A tyrosine on a β-strand, in the company of many leucines and valines, marked the site examined on a putative quinol monooxygenase from Exiguobacterium. The binder was a nanobody of 124 residues, numbered sequentially along its chain. Every structure and change in binding described here was predicted, and none was measured.

Target sequence: MDQFGVLTHYKCTVNDHEALFQVLDELKQLVLEQSECMLYTINVSDKQLDAIFTYEIWSSEAAYQNSLSHELQKFVPLAPSLPVVVVEETNTFRVHM

Starting nanobody: ELQLVESGGGLVQAGGSLTVSCAASGRTLSDFAVGWSRQAPGKERELVAGIQRNGLLYYADSVKGRFTISRDNAKNTLYLQMNSLKPEDTAMYYCAANLNYLGIFSLSSANTYWGQGTQVTVSG

This is the structural model for those sequences.
């Protein structure tokens, strides 16, 4: 059974990282409450100081797409605490098991 | 299904101004992170300006102070007002809308709707 992986590269100035972590932690909790998301990690690099990466593993691509099409964005804080962030790249994978 | 149609591109002299528009249909733009990217011949596509779903504005350093992004929700239309144009602003300008959990504008995602682009050419 092939699980579905998602790797996201966020760019955010170092001064805003803590605010981004707080928002990503909230998103992580909401997403993991859905049983179809099996893994969500938030990763930082000492080499690329403006980069934050997230790895996600979902039971299927359909599960991931359903999560995006649901109004989960209404539950993620849209308040001013989210800093200016650019998604540099999002890659998707079949997870070899 | 969201559809995006750009218009308003053209030829303009260096130092001039131009506004490009992006009309959306099928879905409401305010549900998305929206923005503009551009691609010059032989170069990679780059983010120019964006509106995060929380209303925060992003501008690339190369356009800050010269370009203004705005959205008219009643018309379901996104705008990019470009002032003090330079030859290096010459590119195909693409409107985009992205659906993601954070409401953040993105260059590359399977969940991004793109327009066909409108050409802006700055001579001088």
């Amino acid at each position: 059974m092939d699980q579905f992986g998602v790797l996201t590269h966020y760019k955010c100035t170092v001064n805003d990282h803590e605010a981004l972590f707080q928002v990503l932690d909230e998103l992580k909790q909401l997403v993991l409450e859905q049983s179809e998301c099996m893994l969500y990690t938030i990763n930082v690099s000492d080499k690329q100081l403006d980069a934050i990466f997230t790895y996600e593993i979902w039971s299927s691509e359909a599960a991931y797409q359903n999560s995006l099409s649901h109004e989960l964005q209404k539950f993620v804080p849209l308040a001013p605490s989210l800093p200016v962030v650019v998604v540099e790249e999002t890659n998707t994978f079949r997870v070899h098991m | 299904e969201l559809q995006l149609v750009e218009s308003g591109g053209g030829l303009v002299q260096a130092g001039g101004s131009l506004t490009v528009s992006c009309a959306a249909s099928g879905r409401t733009l305010s549900d998305f992170a929206v923005g503009w990217s551009r691609q010059a011949p032989g170069k990679e596509r780059e983010l120019v300006a964006g509106i995060q779903r929380n209303g925060l504005l992003y501008y690339a350093d190369s356009v800050k102070g010269r370009f203004t992004i705005s959205r008219d929700n009643a018309k379901n239309t996104l705008y990019l007002q470009m002032n003090s144009l330079k030859p290096e602003d010459t590119a195909m300008y693409y409107c985009a809308a992205n659906l993601n959990y954070l409401g953040i504008f993105s260059l590359s995602s399977a969940n991004t709707y793109w327009g066909q682009g409108t050409q802006v050419t700055v001579s001088g």

In the starting model, L102 of the nanobody's CDR3 loop lay against that tyrosine, target Y10. Nanobody Y101 sat among target L27, V31, S67, L68 and L72 and hydrogen-bonded to S67. Nanobody I104 covered target V85 to V87, S106 met target V87, and L99 and N111 met target L68. From CDR2, L56 rested on target V84 and N54 hydrogen-bonded to the backbone of target A79. This design began as the current lead, and each mutant was built from, and compared with, the lead of the time.

The first mutant combined N100G, F105I and L107R in CDR3 and ranked far worse. N100 had only grazed target L68, and the other two positions had no stable partner. The mutant could not be placed reliably, and those sparse contacts did not explain why.

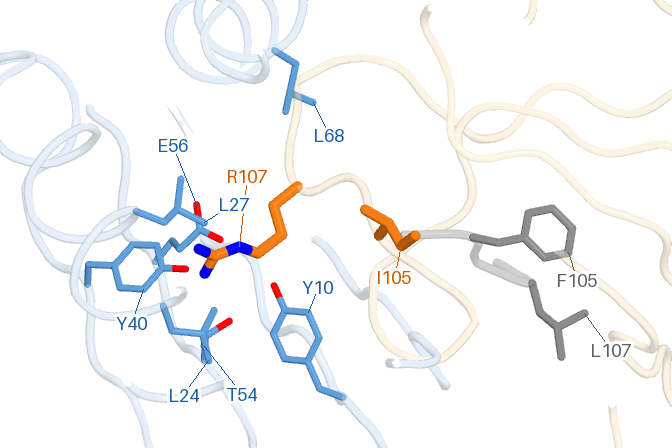
L107R and F105I laid onto the earlier pose, with old side chains in gray, new ones in orange, and target residues including Y10, L27 and L68 in blue. Only one of the repeated predictions is pictured each time, with dashes for its possible hydrogen bonds; the text counts only contacts that most of the models share.

With N54F, Y58A and L99V, predicted binding was greatly reduced. Phenylalanine could not keep the side-chain hydrogen bond to target A79, while the other replacements shortened residues near target V84 and L68. No dependable complex emerged, and the three effects could not be separated.

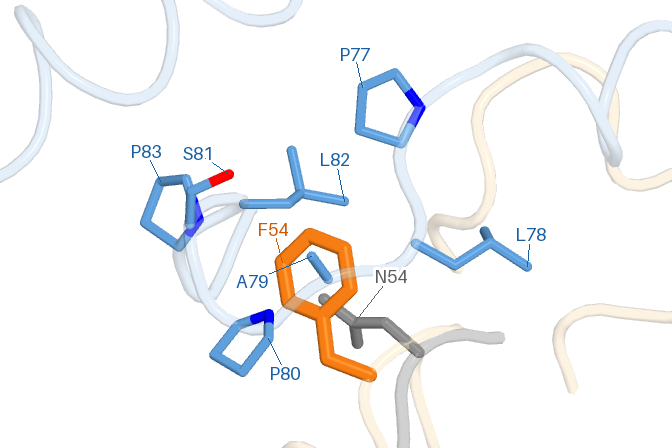
N54F overlaid on the earlier pose, beside target P77 to P83.

S106M alone ranked lower than the current lead. The small CDR3 serine had rested against target V87, and with methionine the placement became uncertain. A longer side chain may have fitted poorly so close to the strand.

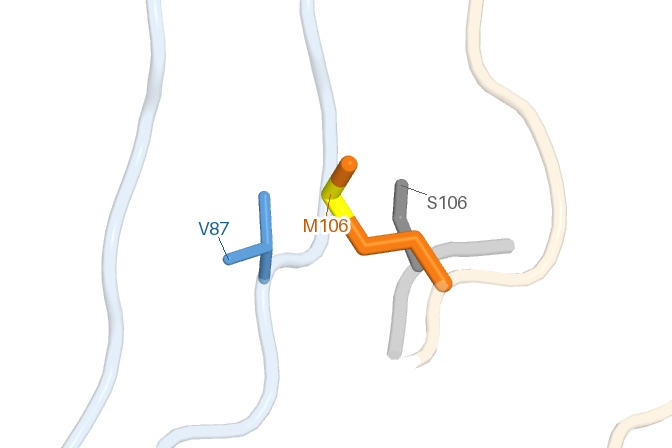
S106M with target V87.

N54L, in CDR2, was predicted to be damaging. Leucine is close to asparagine in size but lacks the amide that had bonded to the backbone of target A79. The pose was unresolved, but a need for a polar group beside this target loop was a reasonable inference.

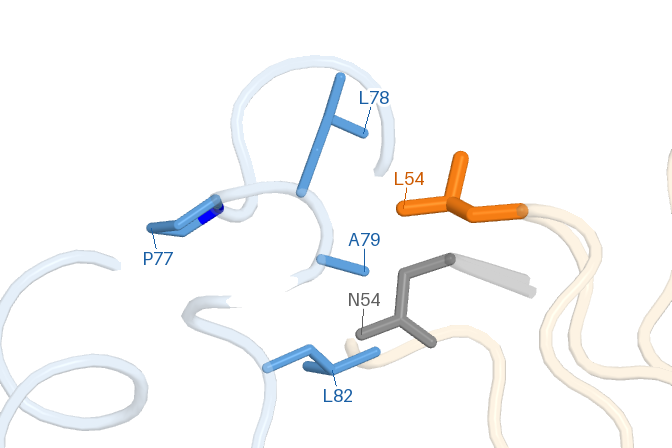
N54L with target P77, L78, A79 and L82.

The S106V mutant ranked worse. Valine might have seemed a natural partner for target V87, yet no trustworthy arrangement replaced the serine's contact. Together with S106M, this suggested that small size or a hydroxyl mattered more here than hydrophobicity.

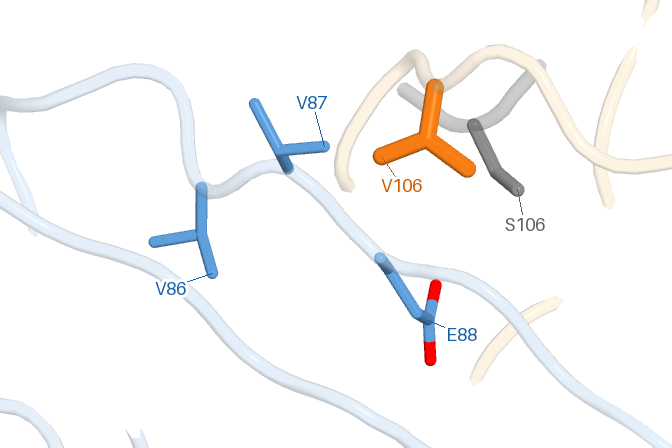
S106V beside target V86, V87 and E88.

After R53Y, predicted binding was essentially unchanged. The CDR2 arginine had brushed target Q73, and the tyrosine found no lasting partner, so little appeared to be lost or gained. The replacement was not kept.

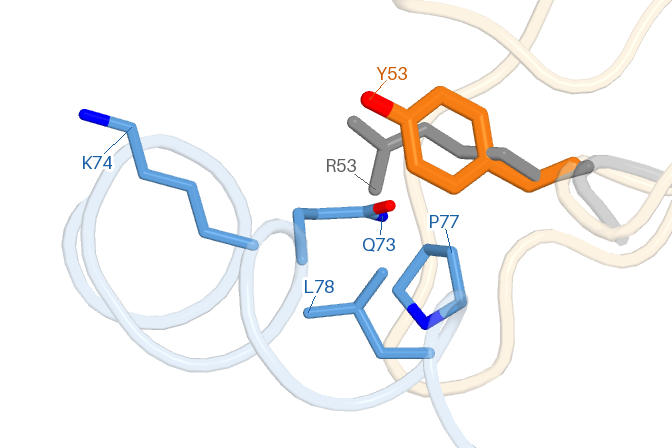
R53Y with target Q73, K74, P77 and L78.

Q52F ranked much lower. This CDR2 glutamine had made only light contact with target V84 and V85, but the mutant had no well-defined placement. A rigid ring may have crowded that stretch or removed a useful polar group.

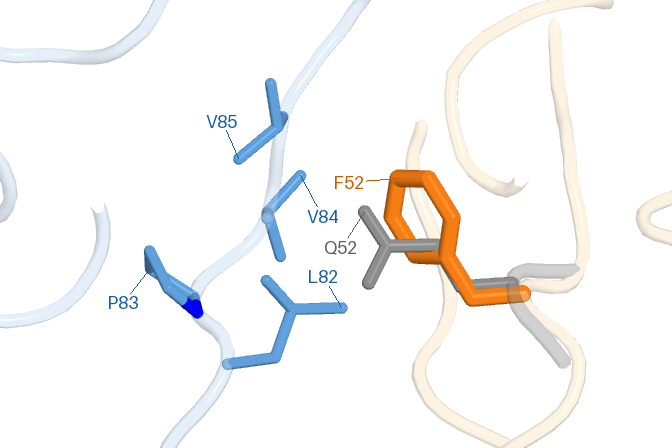
Q52F set on the earlier pose, next to target L82 to V85.

Together, Y58I, I104F and S106W were predicted to be very damaging. Y58 had skimmed target V84, while I104 and S106 had lain along target V85 to V87. Two new aromatic side chains may have been too bulky for the strand, although the uncertain model could not show which replacement mattered.

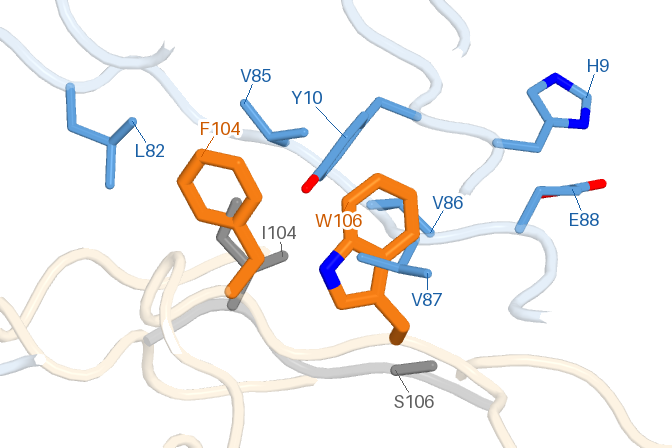
I104F and S106W on the earlier pose, with target Y10 and V85 to E88.

A mutant carrying L99I, N100L and S108T ranked far worse. L99 had leaned on target L68, N100 had grazed it, and S108 had just reached target E89 and T90. Branching near the backbone at 99 and 108 could have altered the shape of CDR3, but there was no reliable pose to confirm this.

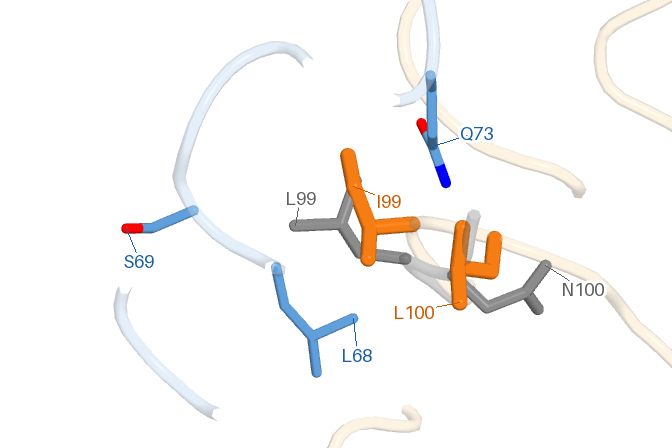
N100L and L99I on the earlier pose, near target L68, S69 and Q73.

Q52R, R53D and N100Q sharply reduced predicted binding. All three original residues had made only glancing contacts, with target V84 and V85, Q73, and L68 respectively, and the mutant's position was unclear. The loss of Q52 echoed Q52F, though the charge reversal at 53 and the longer amide at 100 may also have counted.

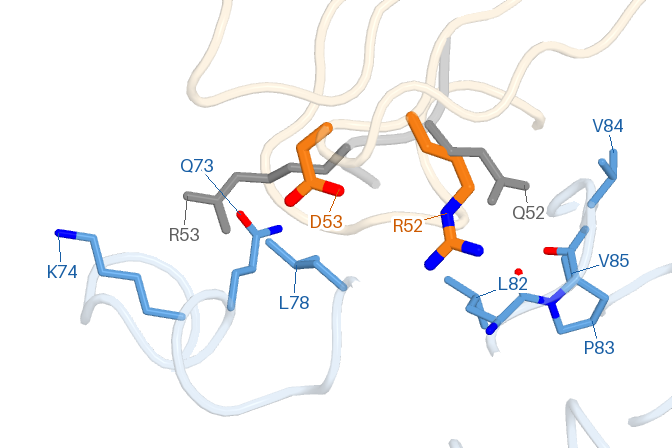
Q52R and R53D on the earlier pose, with target Q73, K74 and L82 to V85.

The combination of L56F, Y101L and L102K ranked far lower. It altered the contacts with target V84, the helical patch around L68, and Y10 all at once, and gave no convincing complex. A lysine charge in the largely nonpolar surroundings of target Y10 was one plausible cost.

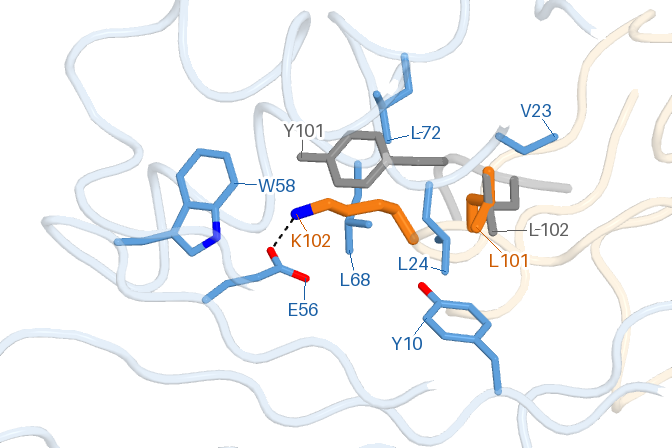
Y101L and L102K with target Y10, V23, L24, L68 and L72.

With Y101P, I104L and L107R, predicted binding was improved, and this mutant became the current lead. P101 gave up the tyrosine's contacts with target V31 and S67, including the hydrogen bond, but stayed against L27, L68 and L72. L104 kept target V85 and V87 and exchanged V86 for Y10. Where L107 had lacked a partner, R107 lay across target V86 and E88, formed a salt bridge with E88, and paired its backbone with that of V87. Elsewhere, nanobody L99 gained a backbone hydrogen bond to target Q73, and L102 reached target V23.

No single replacement could take the credit. L107R had also been part of the first mutant, so any value it had may have depended on the changes around it or been outweighed by them.

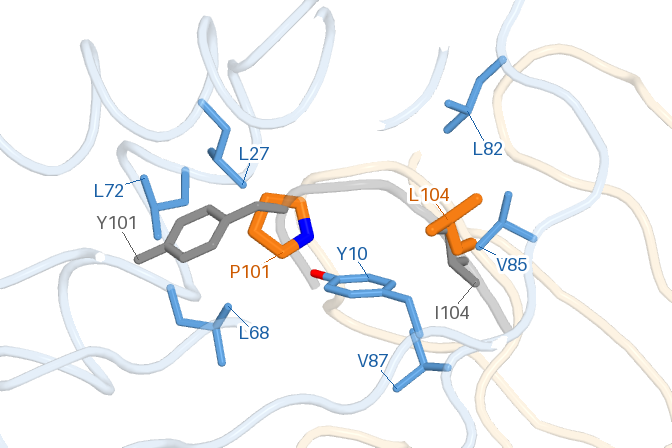
Y101P and I104L with target Y10, L27, L68, L72, V85 and V87.

On this background, L102R, L104T and F105M ranked far worse. L102 had nestled among target Y10, V23, L24, L27 and F75, L104 had met target Y10, V85 and V87, and the backbone of F105 had bonded to that of V87. The mutant could not be placed with confidence, possibly because charged and polar groups suited this oily surface poorly.

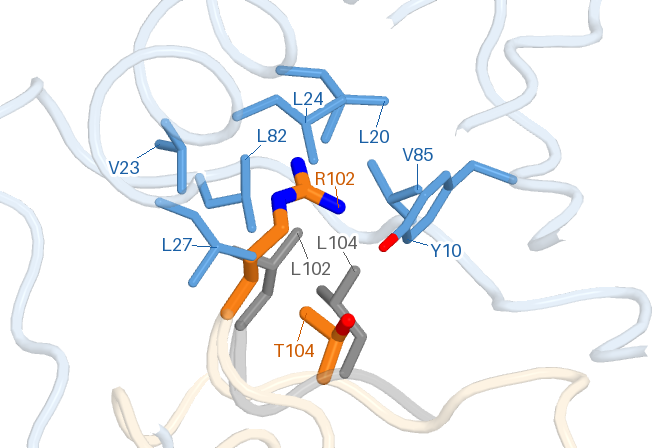
L102R and L104T on the earlier pose, among target Y10, V23, L24, L27 and V85.

P101I, F105M and S108H were predicted to be highly damaging. In the current lead, P101 fitted against three target leucines, and S108 touched target E89 and T90 while hydrogen-bonding to the T90 backbone. The new arrangement was uncertain. Losing either the proline's rigidity or the serine's bond could have contributed, as could the methionine.

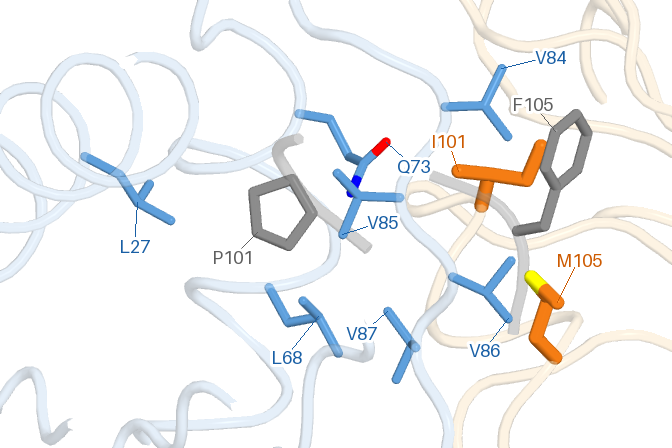
P101I and F105M on the earlier pose, with target L27, L68 and V84 to V87.

F105L alone ranked far better and was carried into the current lead. Leucine kept the same backbone hydrogen bond with target V87, while the bond from nanobody L99 to target Q73 disappeared. These contacts did not explain the gain. Perhaps leucine's shape let CDR3 settle more easily along the strand.

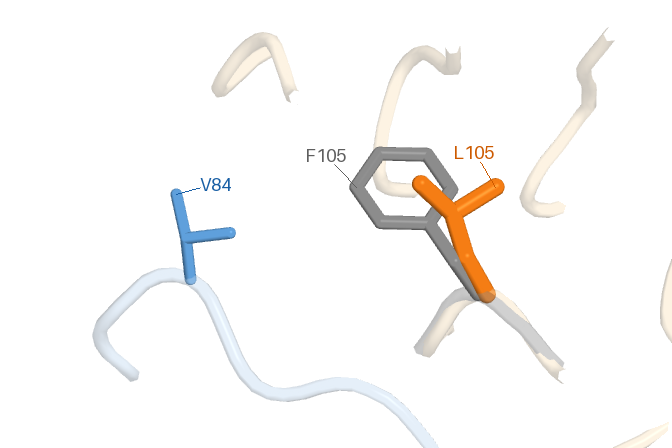
F105L with target V84.

R107G greatly reduced predicted binding. The salt bridge to target E88, the contact with V86 and the backbone bond to V87 gave way to faint contact with V87 and E88. The nanobody also shifted, so that P101 left target L27 and L68, and L99 left target Q73. The arginine therefore seemed to help hold the whole loop in place.

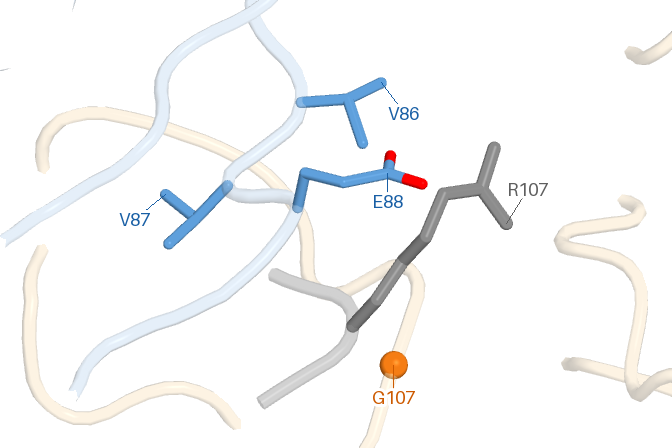
R107G beside target V86, V87 and E88.

The mutant with Q52R, R107L and S108G ranked much lower. In the current lead, Q52 rested on target V84 and hydrogen-bonded to the backbones of P83 and V85. That glutamine, the charge facing target E88 and the hydroxyl near target T90 were all replaced together, and without a credible pose their shares remained unknown.

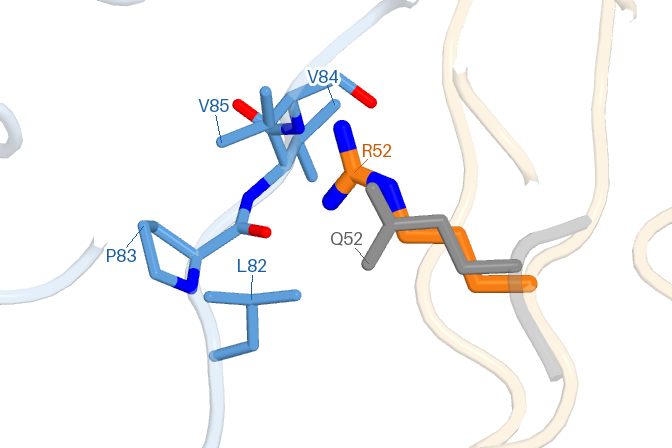
Q52R on the earlier pose, beside target L82 to V85.

With N100L, L102W and S106M in CDR3, predicted binding was steeply reduced. N100 had brushed target L68 and Q73, L102 had sat among target Y10, L24, L27 and F75, and S106 had rested on target V87. No clear complex took their place. Tryptophan may have overfilled the pocket by target Y10, but it could not be singled out, since S106M alone had already ranked lower in the starting design.

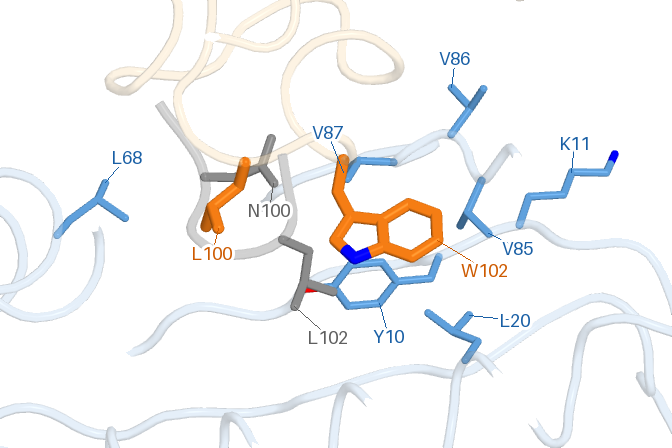
L102W and N100L on the earlier pose, with target Y10, L20, L68 and V85 to V87.

R107L by itself was predicted to be severely damaging. Leucine preserved the contacts with target V86 and E88 and the backbone bond to V87, and nanobody R53 even gained a contact with target V76. The missing interaction was the salt bridge. As glycine had lost it too, pairing with the charge of target E88 was the likeliest reason that arginine was preferred.

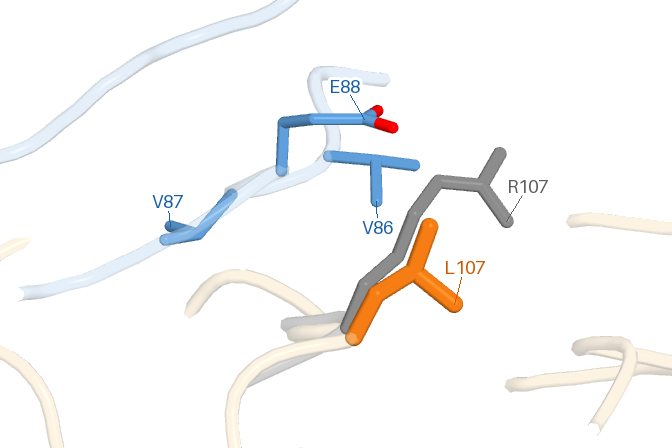
R107L beside target V86, V87 and E88.

The best design overall carried Y101P, I104L, F105L and L107R. It ranked far better than the starting nanobody, and its interface was predicted with confidence.

Final nanobody: ELQLVESGGGLVQAGGSLTVSCAASGRTLSDFAVGWSRQAPGKERELVAGIQRNGLLYYADSVKGRFTISRDNAKNTLYLQMNSLKPEDTAMYYCAANLNPLGLLSRSSANTYWGQGTQVTVSG

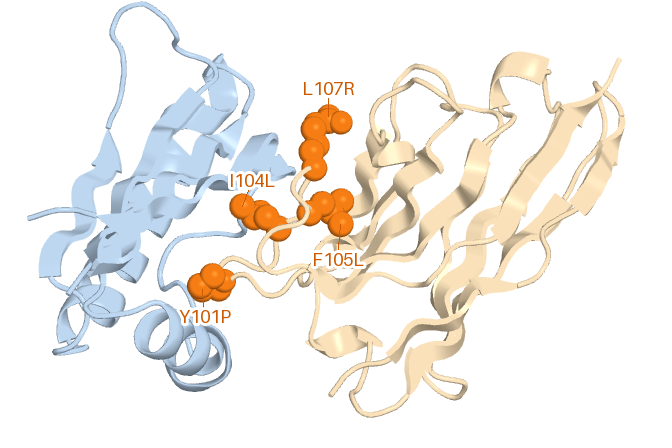
The whole final complex, with the target in pale blue, the nanobody in pale orange, and the side chains of Y101P, I104L, F105L and L107R as orange spheres.

Against this target, the predictions favored a CDR3 that filled the nonpolar surface around target Y10 and then ran along the neighbouring strand. Nanobody L102 and L104 supplied medium-sized hydrophobic side chains at the tyrosine, while L99 and P101 covered the target's helical leucines, although none of these four was varied alone. Positions 105 and 107 paired their backbones with target V87, and here single replacements gave clearer evidence: leucine was preferred to phenylalanine at 105, and arginine, facing target E88, to leucine or glycine at 107. Small serines suited 106 and 108. In CDR2, the amides of Q52 and N54 bonded to the backbone of the target loop from L82 to V85, with L56 and Y58 resting on target V84, while position 53 had tolerated tyrosine in the starting design.

The predictions argued against removing the positive charge at 107, trading the amides at 52 and 54 for hydrophobic groups, or enlarging 106. Less certainly, because the replacements came in combinations, they also disfavored charged, polar or bulky aromatic side chains at 102 and 104.